A surface of exposed backbone and charged side chains poses a difficult chemical problem, because a binder must replace the hydrogen bonds that these groups lose when water is displaced. The site considered here, on an electron transfer flavoprotein alpha/beta-subunit N-terminal domain-containing protein, is such a surface: a strand edge and an adjoining loop, dotted with lysine and glutamate. The binder is a nanobody, and each chain is numbered sequentially, without an antibody scheme. All structures and changes in binding described here come from computation, and none has been checked by experiment.

Target sequence: MELIALLTSNKQTWSQVSGLIKEGEWDNIIVLGTDEAKSFTAEKNFEFIKTDFDQRLVDLKQELQEKLKGKIKGTEVALTIASGNGKEHMALISAILSQPAGIRFTALTKDGIVFL

Starting nanobody: EVQLVESGGGLVQPGGSLTLSCAASGSTFSLYGMAWYRQAPGKKRELVAGIARDGDTYYMDSVKGRFTISRDNAKNSVYLQMNSLRAEDTAVYYCAAHKETDDDSYINRFYWGQGTLVTVSS

Predicted structure:
């Protein structure tokens, strides 16, 4: 299962994303982030793609759809909402669902990784 | 890609000193942040010390003042000087590297060495 995560301007949430990357068993990891998120590291390999989150919802969704084109290889992706806001999540979810792919929401809890 | 080879591990008495070395090959070393991790039996691997490509260093609290990380870009090497060693410092120590880049799209690769054992025992 592939993991897709956002790294946006709220750096306080980045540690939850790094924890999810570290603790999970992911076939591939795609991180969509701001220019500042280029400083983000994790103890596993991941693909980083710079994204402009300050766009209108429809334009953001279109950018995400283009940048994710051909990158989802399975039928279902793990998606975390630990980082990002409602607009960013709506745009990302819409972009993923515009492909023949499902979403499995995931989170890192004190008891480990959960799938919802 | 980057290959990392650690050396300098061994058996040392409490209060003793040891220097770990990590030689890097296969890529432009100066573009990489370097770090030392350790894993004690039955514990998670933990970050011990790191050094950015610009030379900035950071340390976990329990080793501050005892351990010093350094790098020599001409020799493609990173070092960990460990002083005042304690039994709790016993672990396999791993060298790690990650590329620091300004690219807008890239594969962030994280490379591990094979590890070198440090045993602190009476």
């Amino acid at each position: 299962m592939e993991l897709i995560a956002l790294l946006t301007s709220n750096k306080q949430t980045w540690s939850q994303v790094s924890g999810l990357i570290k603790e999970g068993e992911w076939d591939n990891i795609i991180v969509l982030g701001t220019d500042e998120a280029k400083s983000f590291t994790a103890e596993k390999n991941f693909e980083f793609i710079k994204t402009d989150f300050d766009q209108r919802l429809v334009d953001l969704k279109q950018e995400l759809q283009e940048k994710l084109k051909g990158k989802i290889k399975g039928t279902e992706v793990a998606l975390t909402i630990a980082s990002g806001n409602g607009k960013e999540h709506m745009a990302l979810i819409s972009a993923i669902l515009s492909q023949p792919a499902g979403i499995r929401f995931t989170a890192l809890t004190k008891d480990g990784i959960v799938f919802l | 890609e980057v290959q990392l080879v650690e050396s300098g591990g061994g058996l040392v008495q409490p209060g003793g000193s040891l220097t770990l070395s990590c030689a890097a090959s296969g890529s432009t070393f100066s573009l990489y942040g370097m770090a030392w991790y350790r894993q004690a039996p039955g514990k998670k691997r933990e970050l011990v010390a790191g050094i950015a490509r610009d030379g900035d260093t950071y340390y976990m609290d329990s080793v501050k003042g005892r351990f010093t990380i350094s790098r020599d870009n001409a020799k493609n090497s990173v070092y960990l000087q460990m002083n005042s060693l304690r039994a709790e410092d016993t672990a396999v120590y791993y060298c790690a590297a990650h590329k620091e880049t300004d690219d807008d799209s890239y594969i962030n690769r994280f490379y591990w060495g094979q590890g070198t054992l440090v045993t602190v025992s009476s």

In the starting model, the nanobody's third hypervariable loop, CDR3, lies along the target strand, and the backbones of binder D104, Y106 and N108 pair with those of target K50, F48 and F46, respectively. Each mutant is compared with the reference, the best design so far.

The edit I107E lowers predicted affinity. In the reference, this CDR3 isoleucine rests against target E47, whereas the mutant cannot be placed reliably on the target. Repulsion between two neighbouring glutamates is a plausible cause.

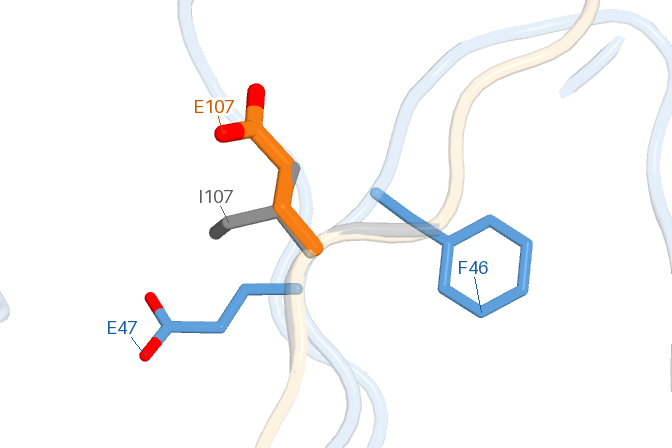
I107E beside target F46 and E47, with the old side chain in gray, the new in orange and the target's residues in blue. Here and below, any dashes link polar atoms that lie close in one sampled model; the discussion ignores those that don't recur across predictions.

With R109L, predicted affinity is essentially unchanged, and the reference stands. The CDR3 arginine lies against target N45, which leucine only grazes, so neither that packing nor the positive charge appears to contribute much.

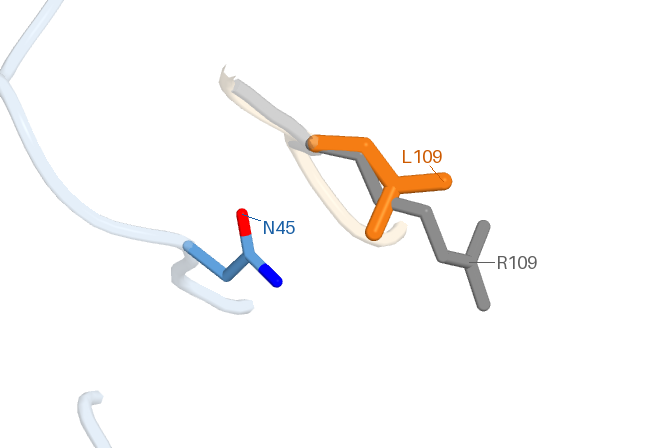
R109L next to target N45.

D104V is predicted to destabilize the complex. Besides pairing with and resting on target K50, the aspartate forms a salt bridge to target K38, although it also lies near the like charge of target D35. The valine mutant yields no dependable bound model. A branched hydrocarbon cannot form the salt bridge, a loss that may outweigh any relief from repulsion.

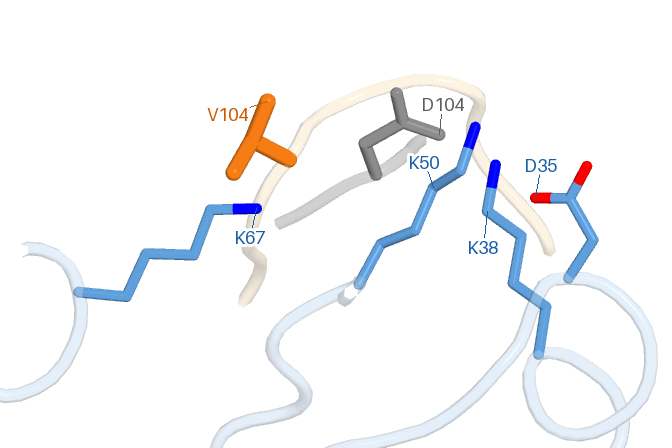
D104V among target D35, K38, K50 and K67.

Predicted affinity rises sharply with N108Q. Asparagine pairs with and lies against target F46. Glutamine keeps both contacts, adds packing against target T41, and hydrogen-bonds to the backbone of target A42 and K44. One extra methylene apparently brings the amide within reach of the loop. Elsewhere, binder F110 gains contact with target A42, and the backbone of binder D103 loses a hydrogen bond to target K38. This mutant becomes the reference.

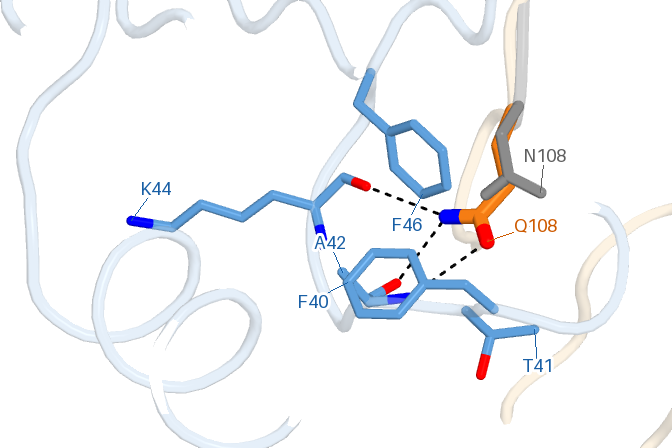
N108Q with target F40, T41, A42, K44 and F46.

On this background, D104S reduces predicted affinity. Serine preserves the backbone pairing and packing with target K50 but gives up the salt bridge to target K38, which suggests that the carboxylate is useful despite nearby target D35.

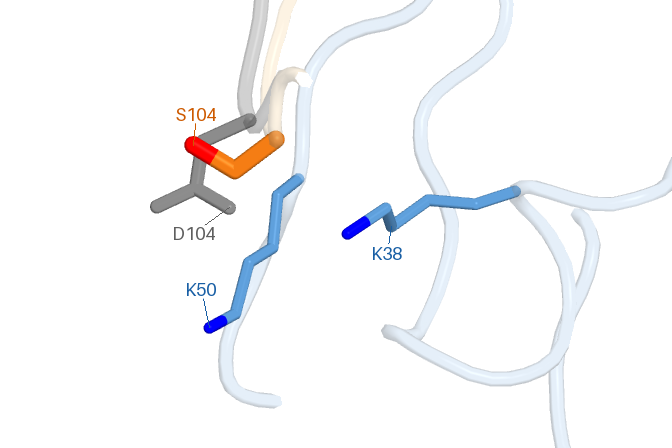
D104S with target K38 and K50.

S105T makes no appreciable difference to predicted affinity and is not retained. Serine and threonine alike only skim target E47, F48 and I49, so the added methyl group seems to find little to engage.

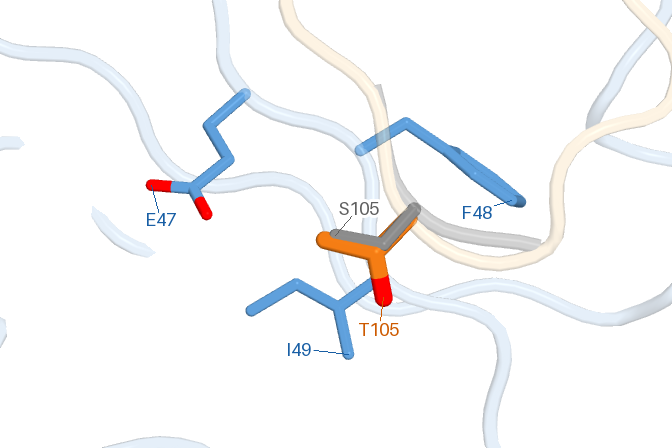
S105T alongside target E47, F48 and I49.

The Q108D edit is predicted to destabilize the complex severely. No reliable bound arrangement emerges, so the explanation must be inferred from what glutamine does. Aspartate is shorter, has no side-chain hydrogen to donate to the backbone of target A42 and K44, and carries a charge that is costly to remove from water.

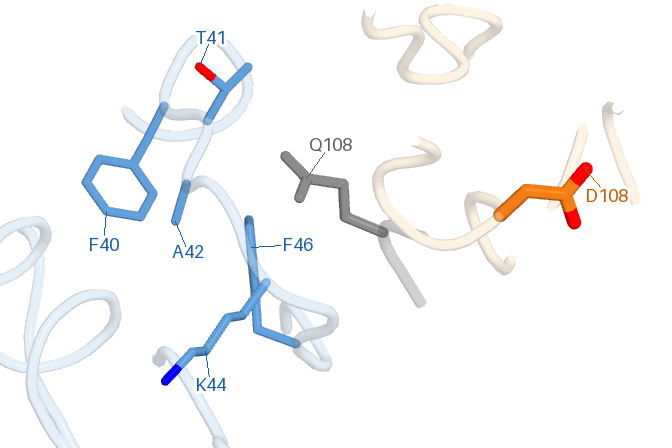
Q108D superimposed on the reference pose, with target F40, T41, A42, K44 and F46.

Predicted affinity falls with D104E. Glutamate retains the charge and the contacts with target K50, but its salt bridge now goes to that lysine instead of target K38. The placement of the carboxylate therefore seems to matter, and negative charge alone is insufficient.

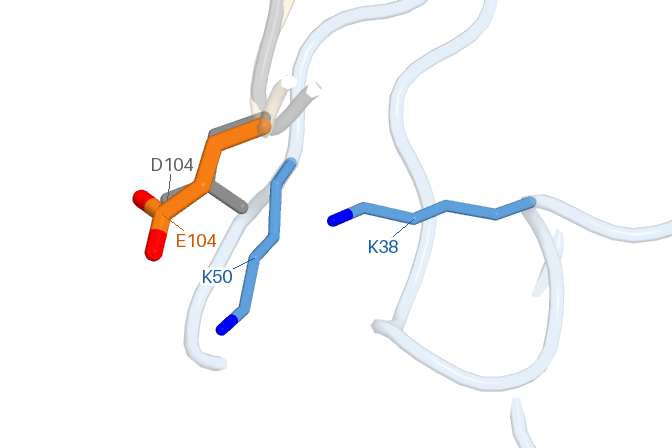
D104E near target K38 and K50.

Y106L brings a steep fall in predicted affinity. The tyrosine, in the middle of the paired stretch of CDR3, lies against target F48 and hydrogen-bonds to the backbone of target K38. The mutant's position on the target is uncertain, but leucine has neither a ring nor a hydroxyl and probably cannot serve both partners.

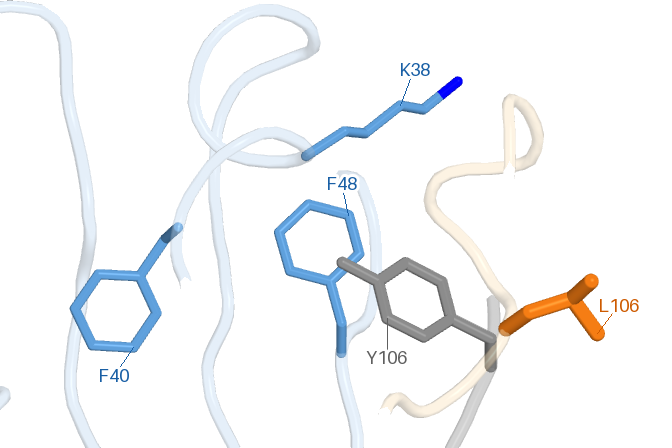
Y106L superimposed on the reference pose, with target K38, F40 and F48.

For R109Q, predicted affinity holds level, and arginine is kept. Glutamine rests against target N45 as arginine does. Together with the leucine mutant, this marks the position as tolerant of quite different chemistry.

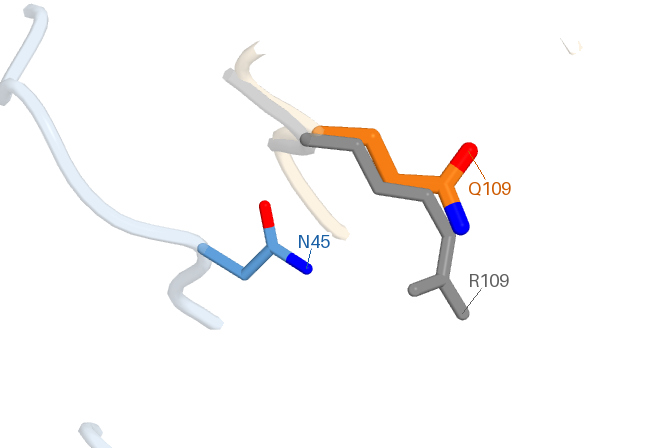
R109Q beside target N45.

D104Q is predicted to destabilize the complex strongly. The pairing and packing with target K50 survive, but the neutral amide forms no salt bridge. Losing the charge while adding length may compound the cost, although the contacts do not explain why glutamine fares so much worse than serine.

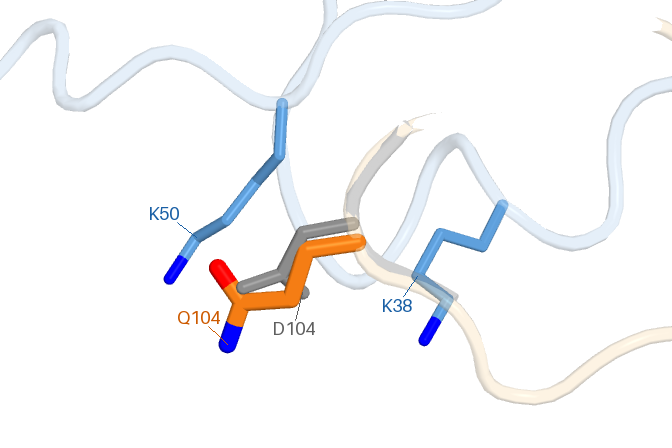
D104Q shown with target K38 and K50.

At the neighbouring position, D103T lowers predicted affinity. Both side chains make only glancing contact with target K38 and F48, so the contacts offer no explanation. An effect on loop shape or on longer-range attraction is possible.

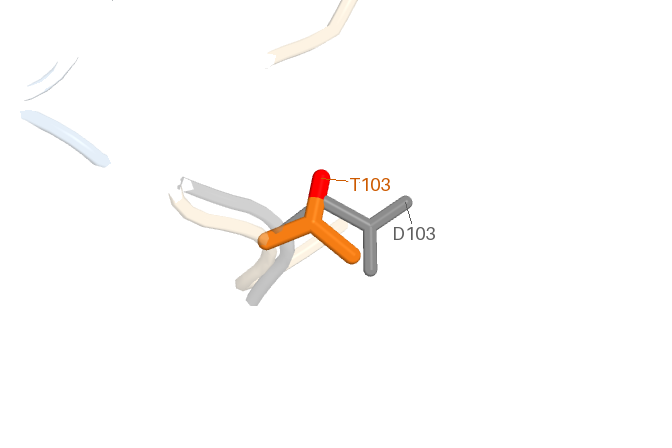
D103T, with no target residue near enough to be drawn.

F110K is predicted to stabilize the complex. Near the end of CDR3, phenylalanine lies across target A42, E43 and K44, and its backbone hydrogen-bonds to target N45. Lysine exchanges these contacts for hydrogen bonds to the backbone of target A42 and K44. Binder framework residue Y37 now rests against target T41 and hydrogen-bonds to it and to the backbone of target A42, perhaps because removing the ring lets the framework approach the loop.

The salt bridge from binder K44 to target E23 disappears, as does a hydrogen bond from the backbone of binder R45 to target K22, while binder D104 is no longer close to target D35. N108Q/F110K becomes the reference.

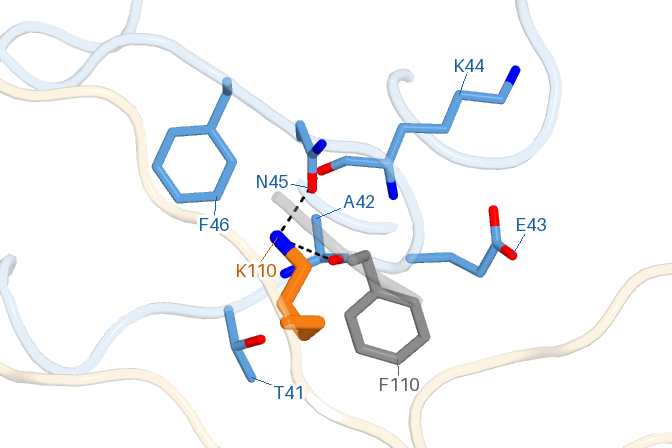
F110K with the target segment from T41 to F46.

With K110L, predicted affinity rises by a large margin. Leucine gives up the lysine's hydrogen bonds and settles against target T41. Binder Y37 trades its packing on that threonine for a hydrogen bond to its backbone, binder K44 gains a salt bridge to target E25, and the backbone of binder T57 in CDR2 bonds to target K11. Binder H98 and E100 lose contacts with target K38. A compact nonpolar side chain may leave room for the framework while avoiding the cost of partly burying a charge. Leucine is carried forward alongside Q108.

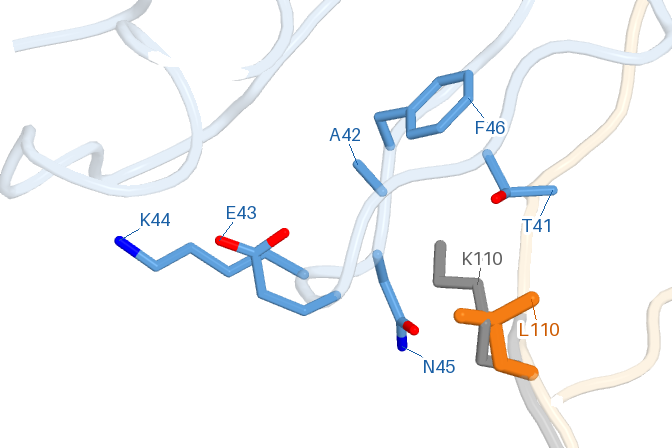
K110L with target T41, A42, E43, K44, N45 and F46.

L110Y causes predicted affinity to fall steeply. Much like the original phenylalanine, tyrosine lies on target A42 and E43 and bonds through its backbone to target N45. Salt bridges return from binder K44 to target E23 and from binder D104 to target K38, along with that aspartate's proximity to target D35. Binder Y37, however, loses its hydrogen bonds to target T41 and A42, supporting the inference that an aromatic ring here holds the framework away from those residues.

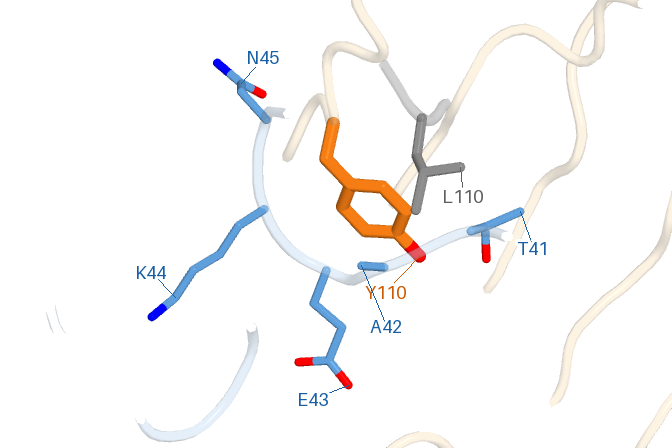
L110Y with the target loop from T41 to N45.

H98T is predicted to destabilize the complex greatly. Both residues, near the start of CDR3, rest against target T41, so the local contact does not account for the result. Farther away, binder K44 loses its bonds to target E25 and the backbone of target E23, and binder Y58 shifts its packing from target S39 to K11. Histidine may therefore help to set the angle at which the nanobody sits.

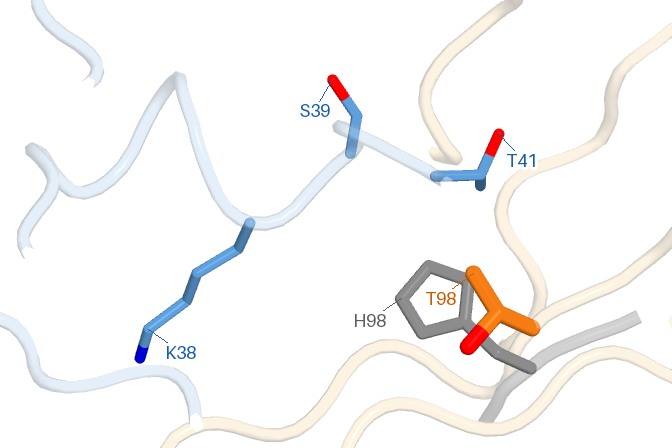
H98T near target K38, S39 and T41.

The best design overall is N108Q/F110L, which has a confidently modelled interface and far higher predicted affinity than the starting nanobody.

Final sequence: EVQLVESGGGLVQPGGSLTLSCAASGSTFSLYGMAWYRQAPGKKRELVAGIARDGDTYYMDSVKGRFTISRDNAKNSVYLQMNSLRAEDTAVYYCAAHKETDDDSYIQRLYWGQGTLVTVSS

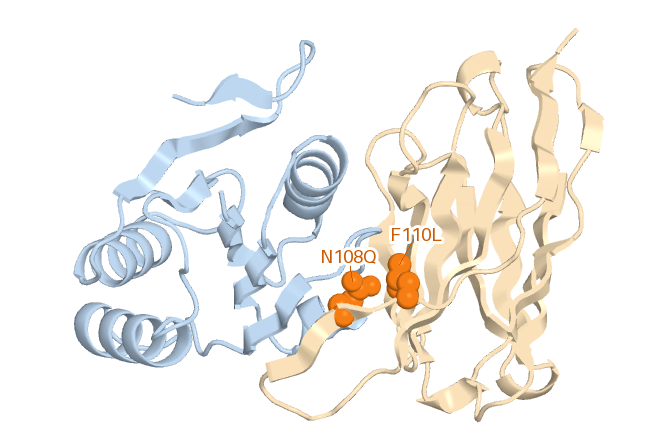
The whole final complex, with the target in pale blue, the binder in pale orange and the side chains that differ from the start as orange spheres.

The predictions favor a binder whose CDR3 pairs with the backbone of target F46, F48 and K50 while fitting closely around the loop at target T41. On the binder, they favor glutamine at 108 to reach the loop backbone, tyrosine at 106 to combine packing with a hydrogen bond, and leucine at 110, which appears to let framework Y37 engage the same loop. Histidine at 98, isoleucine at 107 and aspartate at 103 each outperform the single alternative tried. Aspartate at 104 outperforms every replacement tried, although its salt bridge to target K38 is absent from the final model and may not be the whole reason.

Binder positions 105 and 109 tolerate the edits tested. The predictions disfavor acidic side chains at 107 or 108, an aromatic ring at 110, and the exchange of tyrosine at 106 for a smaller aliphatic residue.